# Minibinder design against the YwpF-like protein

Target, YwpF-like protein: MMKTFKLISFQIIDGETVHDIPLKDGLIINREDVEKRWLIETFIAQEYVGVFEDAFKNGNELFIQVVITRPENDPAPFRATVVKLKKINESYSVLLEGYINKSRNDYAELLLTHLLDKGITGDQLLEAFKTNMVTKPKLPAANKE

Starting minibinder: QLGVSLKKFIKVVDDYLEMVKKKAEEFGDEIYEEYYGGKEYSEDFKKSVYRFLLKVYKKENDKENAEKLEKLLN

The two are predicted to dock like this:
């Protein structure tokens, strides 16, 4: 049985840039299938449709964050593709199919690496970890490995 | 070097996940399950932190803690 939720906000993540897509309306549907697929339907003004048209034409995957049900809920990350675009008067209905983006879970490892590179250890490391896992600040390009 | 014990780190991980669970209970368990994928999200978070710690303990040649973490990751 599919479960349908109100889509509160929709953001496209493009590297370091976050593009907020204002919604006129939106729904997200957990299909509850073995593939763990989600359907995301947005109703948006024409001025925001370009990124979705480009992704649809190219078959590109979008990295997004959505808030569902209530505005105070944490953003949920998805990898999604555009499967249908439909113009309705001066607006567009955009249907996406997606999956929870599990690679977001490596944030903790990146955060801890970043903190140790700054010389933060001990109880300060634990406190910074607790705080930053909640606020999830963008990490600078790592002086990497 | 971390400057804290493995036990303290595991407690911080468990406390974080308990906080997420409490937020889900305030907004309904279905929000937690539908947003984060439930157990899969929680296990992925734990594994992410445990992999970091394992790398640190191996670099320090701390075989006891490395073995504890390898067991937790399996």
């Amino acid at each position: 049985m599919m479960k349908t939720f109100k889509l509160i906000s929709f953001q496209i993540i493009d590297g370091e840039t976050v593009h907020d897509i204002p919604l006129k309306d939106g729904l997200i549907i957990n299909r509850e299938d073995v593939e763990k697929r989600w359907l995301i339907e947005t109703f948006i003004a024409q001025e925001y449709v370009g990124v979705f048209e480009d992704a649809f034409k190219n078959g590109n995957e979008l990295f997004i964050q959505v808030v569902i049900t209530r505005p105070e809920n944490d953003p949920a990350p998805f990898r999604a593709t555009v499967v249908k675009l439909k113009k309705i008067n001066e607006s567009y209905s955009v249907l996406l199919e997606g999956y929870i983006n599990k690679s977001r879970n490596d944030y903790a490892e990146l955060l801890l690496t970043h903190l140790l590179d700054k010389g933060i250890t001990g109880d300060q490391l634990l406190e910074a970890f607790k705080t930053n896992m909640v606020t999830k600040p963008k990490l600078p390009a790592a002086n990497k490995e | 070097q971390l400057g804290v014990s493995l036990k303290k780190f595991i407690k911080v991980v468990d406390d974080y996940l308990e906080m997420v669970k409490k937020k889900a209970e305030e907004f309904g368990d279905e929000i937690y399950e539908e947003y984060y994928g439930g157990k899969e999200y929680s296990e992925d978070f734990k594994k992410s932190v445990y992999r970091f710690l394992l790398k640190v303990y191996k670099k320090e040649n701390d075989k006891e803690n490395a073995e504890k973490l390898e067991k937790l990751l399996n």

All structures here are computed models of target and binder, and all binding outcomes are predicted from them, not measured.

1. The first round makes L2I+F27Y+K55R in the binder. Leu2 rests on target Leu116 and hydrogen-bonds to Gly122, Phe27 grazes target Arg70 and Asn73, and Lys55 pairs with target Glu109. If tested, this variant should come out level with the starting design, which stays. Ile2 keeps the backbone bond but shifts to target Leu125, Tyr27 hydrogen-bonds to target Asn73, and Arg55 preserves the salt bridge, suggesting an even trade.

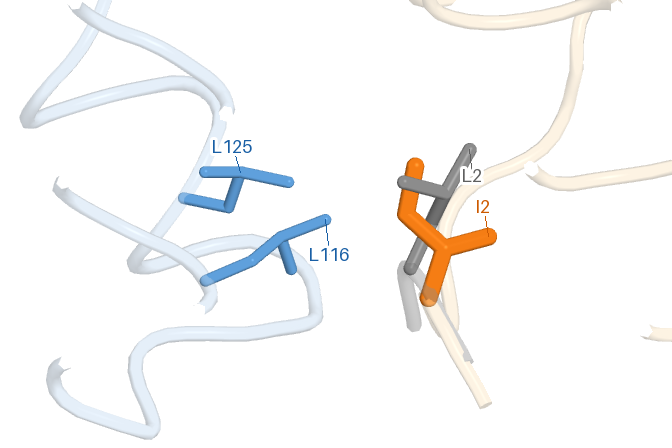
L2I beside target Leu116 and Leu125, with the old side chain gray, the new one orange and target residues blue. Only one of the repeated predictions is pictured each time, with dashes for its possible hydrogen bonds; the discussion ignores those that don't recur across predictions.

2. Here Y35K+E40L+Y41F+F52L is examined. Binder Tyr35 and Tyr41 brush target Ile100 and Asn105, Glu40 pairs with target Lys102, and Phe52 covers target Glu109, Leu112, Thr113 and Leu116. Predicted binding is greatly diminished, and the mutations are dropped. The variant cannot be placed reliably, so its contacts are unknown; shrinking Phe52 is one plausible cause.

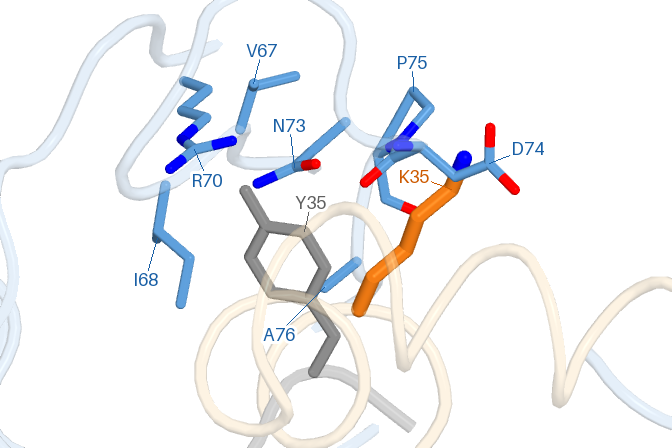
Y35K, laid onto the earlier design's pose, near target Ile68, Arg70, Asn73 and Asp74.

3. In L2I+V4L+F9M+D44Y, Leu2, Val4 and Phe9 start against a target patch including Leu112, Leu116, Leu125 and Leu126, while Asp44 hydrogen-bonds to target Asn105. The variant is predicted to bind about as well and is not kept. The replacements at 2, 4 and 9 still cover those leucines, which may tolerate varied hydrophobic partners. Tyr44 finds no lasting contact.

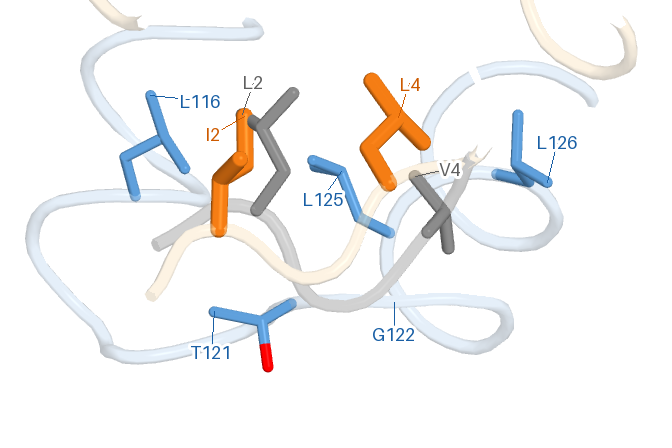
L2I and V4L with target Leu116, Gly122, Leu125 and Leu126.

4. Next is K23R+I31E+Y32L+E40D. Binder Lys23 and Glu40 form salt bridges with target Asp74 and Lys102, while Ile31 and Tyr32, in helix 2, have no stable partners. If tested, the variant should come out far ahead, and it becomes the best design so far. Glu31 lies against target Lys36 and hydrogen-bonds to Trp38, and Leu32 nestles among target Phe5, Trp38 and Ile68. Arg23 meets target Glu72, and Asp40 skims target Ser103. Covering the aromatic patch probably outweighs the lost salt bridges, though no mutation is isolated.

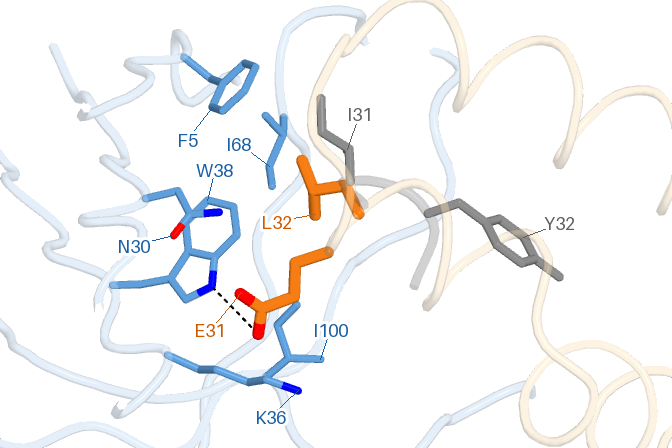
I31E and Y32L with target Phe5, Lys36, Trp38 and Ile68.

5. L17I+D44E alters binder Leu17, which has no regular target contact, and Asp44, which touches target Ser103 and hydrogen-bonds to Asn105. Modelled binding is diminished, and the pair is discarded. Ile17 stays off the interface and Glu44 only grazes target Arg104, so the lost hydrogen bonds may matter in this combination.

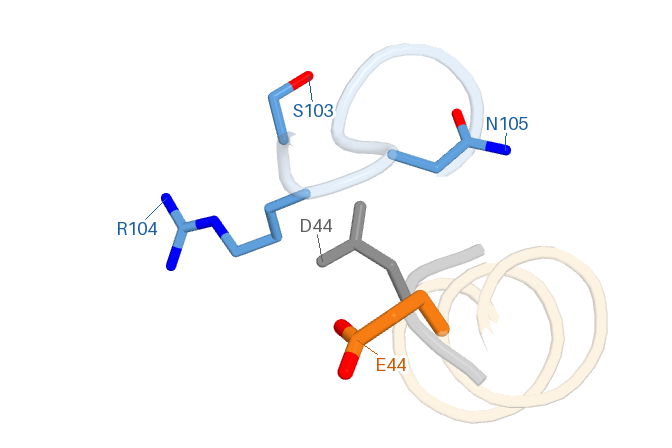
D44E beside target Ser103, Arg104 and Asn105.

6. Before G3K+L32Y+D40N+E70L, binder Leu32 sits on target Phe5, Trp38 and Ile68, Gly3 and Asp40 make glancing contacts, and Glu70 makes none that persists. The variant is predicted to bind far worse and is dropped. Tyr32 meets target Ala76 instead, and binder Tyr36 loses target Asp74. The original Tyr32 also missed the aromatic patch, suggesting that tyrosine fits it poorly.

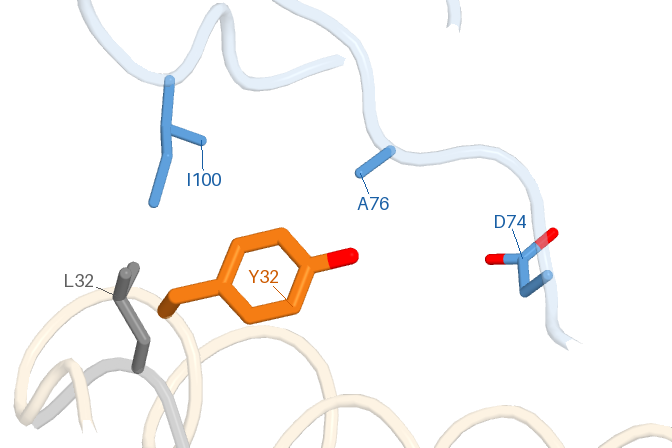
L32Y with target Asp74, Ala76 and Ile100.

7. L2I+L17I+D44E changes Leu2 on target Leu116, the noncontacting Leu17, and Asp44 on target Ser103 and Asn105. If tested, it should fall behind the best design so far, which stays. Ile2 moves to target Leu125, and Glu44 again lacks the bonds to target Asn105. Adding L2I apparently does not rescue the pair from round 5.

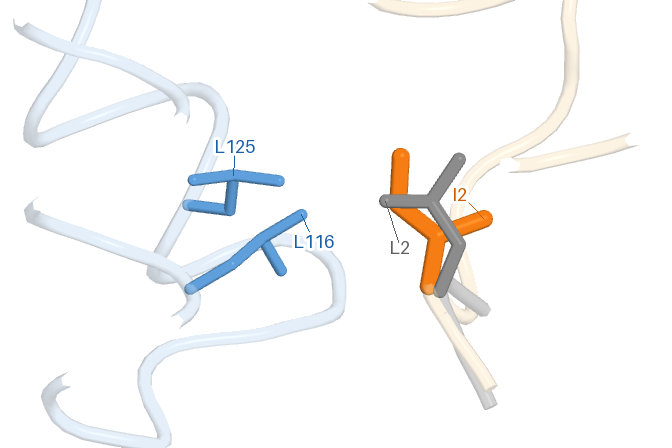
L2I with target Leu116 and Leu125.

8. This round examines F9V+F27V+E31F. Phe9 contacts target Leu112, Leu125, Leu126 and Phe129, Phe27 lies on target Phe5 and Ile68, and Glu31 holds target Lys36 and Trp38. Computed binding is sharply diminished, so none is kept. Val9 scarcely reaches target Leu126, Val27 shifts to target Arg70, and Phe31 sits on the aromatic patch without a hydrogen bond. The valines are probably too small to replace the rings.

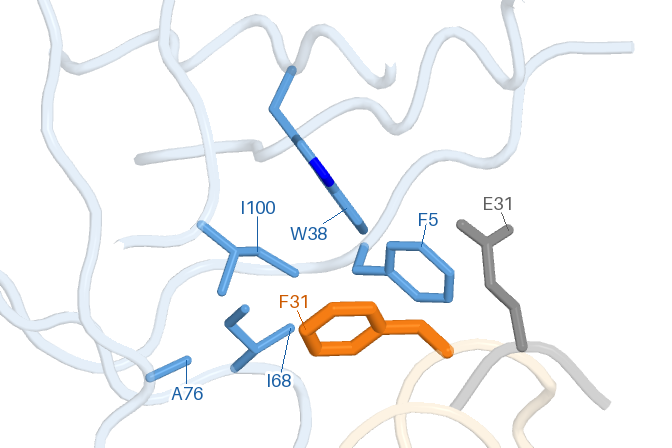
E31F with target Phe5, Trp38 and Ile68.

9. D44E+K68E changes Asp44, bonded to target Asn105, and Lys68, a helix 4 residue without a target partner. The variant is expected to bind worse and is set aside. Neither glutamate holds the target, and binder Tyr16 and Tyr41 lose hydrogen bonds to target Asp74. These uncompensated polar losses may explain the decline.

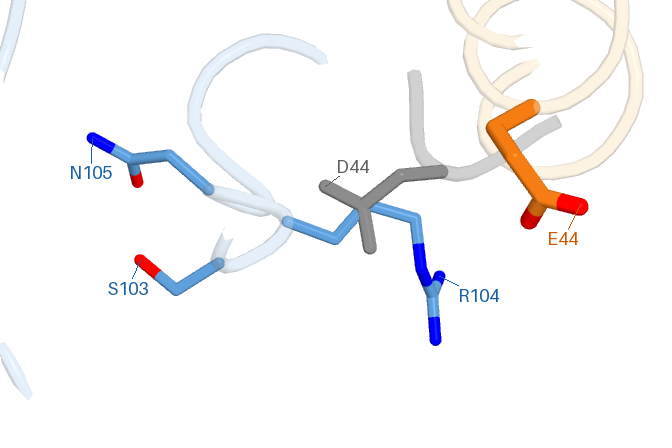
D44E with the target loop of Ser103, Arg104 and Asn105.

10. L2I+E25Y+D44E replaces Leu2 on target Leu116, the noncontacting Glu25 in helix 1, and Asp44 on target Ser103 and Asn105. If tested, it should come out ahead, and all three mutations carry forward. Ile2 meets target Leu125, Tyr25 has no stable partner, and Glu44 only skims the target loop. Binder Ser48 gains a hydrogen bond to the backbone of target Glu109, and Val49 reaches target Leu112. Comparison with round 7 points to adding Tyr25 or retaining Leu17, but direct contacts explain neither.

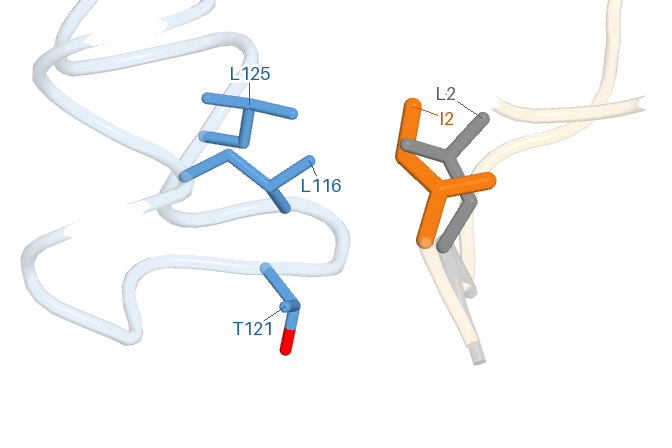
L2I with target Leu116, Thr121 and Leu125.

11. With F27Y+E31D, the residues replaced are Phe27, on target Phe5 and Ile68, and Glu31, which touches target Lys36 and hydrogen-bonds to Asn30 and Trp38. Predicted binding is strongly diminished, and both mutations are dropped. Tyr27 trades target Phe5 for Asn73, and Asp31 retains only target Asn30. Aspartate seems too short. F27Y accompanied no loss in round 1, but its hydroxyl may be unwelcome now that this position meets the aromatic patch.

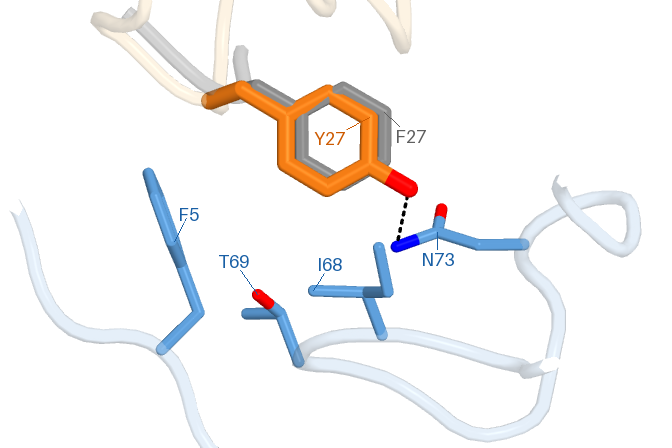
F27Y with target Phe5, Ile68 and Asn73.

12. L17I+E33K concerns binder Leu17 and Glu33, in helices 1 and 2, neither in regular contact with the target. The variant is predicted to bind better and becomes the best design so far. Both new residues remain off the interface, while binder Glu44, Phe45 and Arg51 gain contacts with target Lys102, Phe129 and Arg104, respectively. The effect is presumably indirect, and L17I's earlier poor showings leave the credit uncertain.

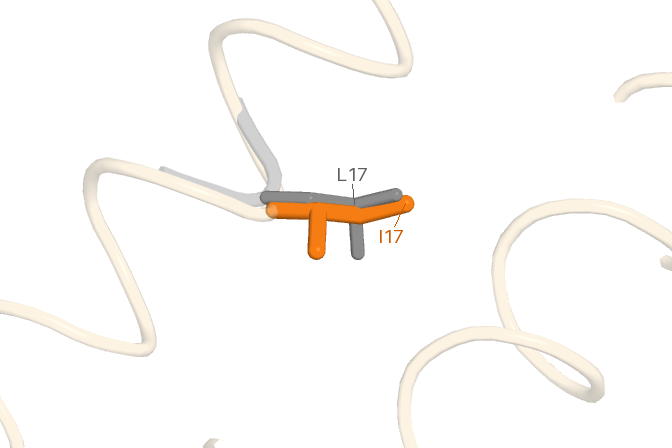
L17I, with no target residue close enough to be drawn.

13. Y36M+F52V replaces Tyr36, hydrogen-bonded to the backbone of target Asp74, and Phe52, spanning target Glu109, Leu112, Thr113 and Leu116. If tested, it should finish far behind, so it is not adopted. Met36 touches target Asp74 without the bond, and Val52 misses target Thr113 and Leu116. Losing either the hydroxyl or the broad hydrophobic cover could be responsible.

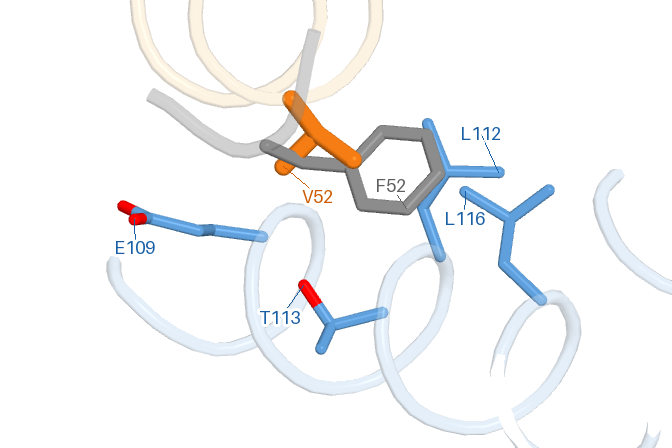
F52V with target Glu109, Leu112, Thr113 and Leu116.

14. Here D29H+E44K is examined. Binder loop residue Asp29 lies on target Lys3, Phe5 and Trp38 and hydrogen-bonds to Asn30, while Glu44 forms a salt bridge with target Lys102. Modelled binding is greatly diminished, and the pair is rejected. His29 holds no lasting contact, and Lys44 merely brushes target Lys102, which probably repels it. Any relief from removing an acid near target Glu32 appears insufficient.

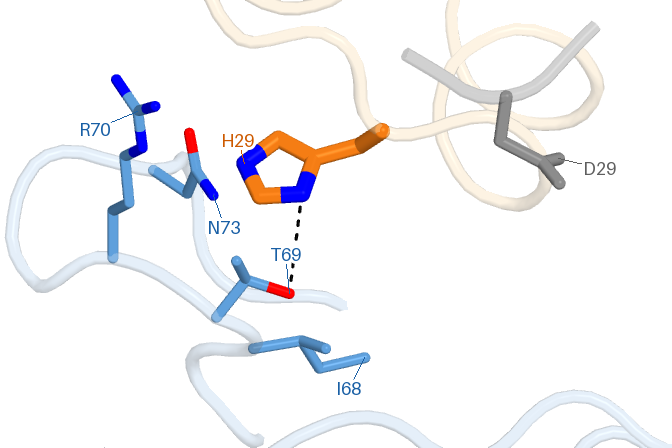
D29H with target Ile68, Thr69, Arg70 and Asn73.

15. G3K+K8E+L32E alters Gly3, grazing target Gly122, Lys8, paired with target Asp123, and Leu32, on the target's aromatic patch. The variant is predicted to bind far worse and is discarded. Lys3 adds no contact, Glu8 faces a like charge, and binder Glu32 turns to target Thr69 and Arg70. Its salt bridge with that arginine probably cannot repay the repulsion and lost hydrophobic packing.

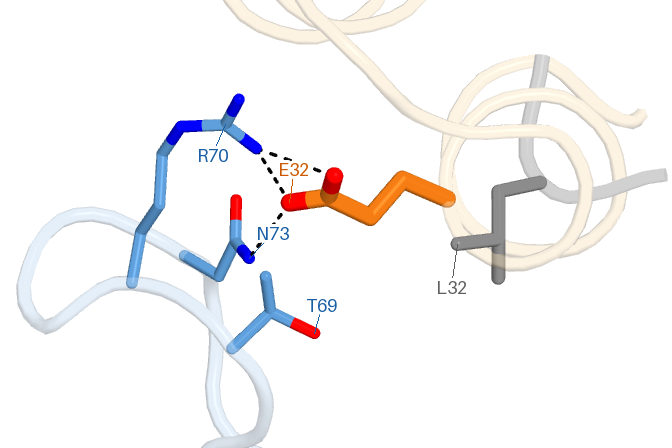
L32E with target Thr69, Arg70 and Asn73.

16. D29E+Y36F changes binder Asp29, on target Lys3, Phe5, Asn30 and Trp38, and Tyr36, bonded to the backbone of target Asp74. If tested, it should come out far behind the best design so far, which stays. Glu29 keeps most partners but loses target Lys3, Phe36 touches target Asp74 and Ala76 without a hydrogen bond, and binder Leu32 leaves target Phe5. Together with round 13, this suggests that the hydroxyl matters, although neither round isolates it.

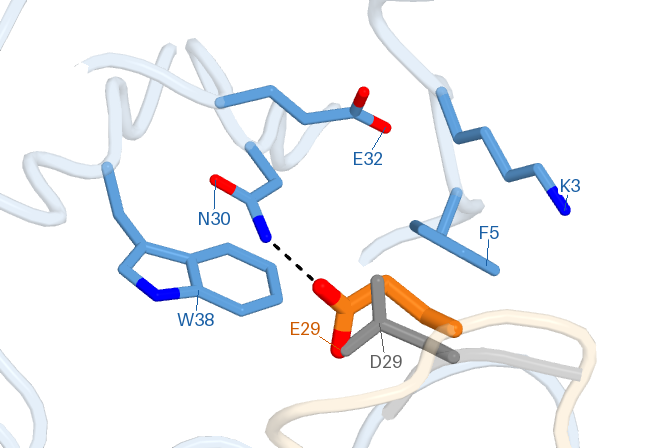
D29E with target Lys3, Phe5, Asn30, Glu32 and Trp38.

The best design overall comes from round 12. It carries L2I+L17I+K23R+E25Y+I31E+Y32L+E33K+E40D+D44E and is predicted to bind far better than the start, with a confidently modelled interface.

Final sequence: QIGVSLKKFIKVVDDYIEMVKKRAYEFGDEELKEYYGGKDYSEEFKKSVYRFLLKVYKKENDKENAEKLEKLLN

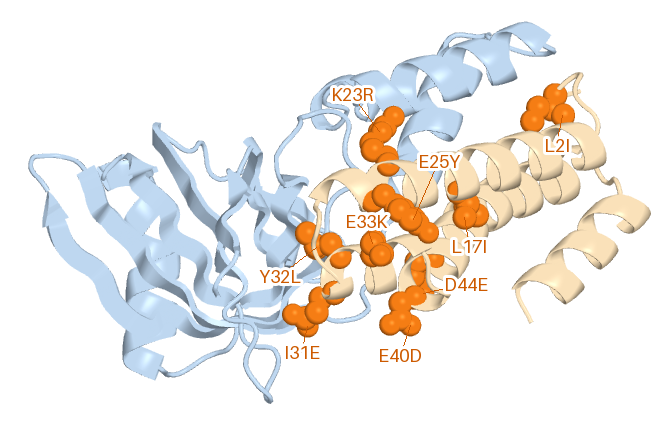
The final complex, with the target pale blue, the binder pale orange and side chains that differ from the start as orange spheres.

The predictions favor a binder that covers two hydrophobic regions of this target. On the helical face around target Leu112, Leu116, Leu126 and Phe129, they favor large side chains at binder Phe9 and Phe52, supported by Ile2, Val4, Val12 and Phe45; methionine seems tolerable at 9. On the patch of target Phe5, Trp38 and Ile68, they favor binder Phe27 and Leu32, with Asp29 and Glu31 supplying hydrogen bonds at the rim.

Around these regions, the models favor binder Tyr16 and Tyr36 bonding to target Asp74, and complementary charges: binder Lys8, Glu44 and Lys55 opposite target Asp123, Lys102 and Glu109, respectively. The choice between aspartate and glutamate at 44 depends on the accompanying mutations. Although the evidence comes from combined mutations, the predictions argue against valine at binder positions 9, 27 or 52, tyrosine or glutamate at 32, replacing Asp29 or Glu31, removing the Tyr36 hydroxyl, and reversing the charge at 8 or 44.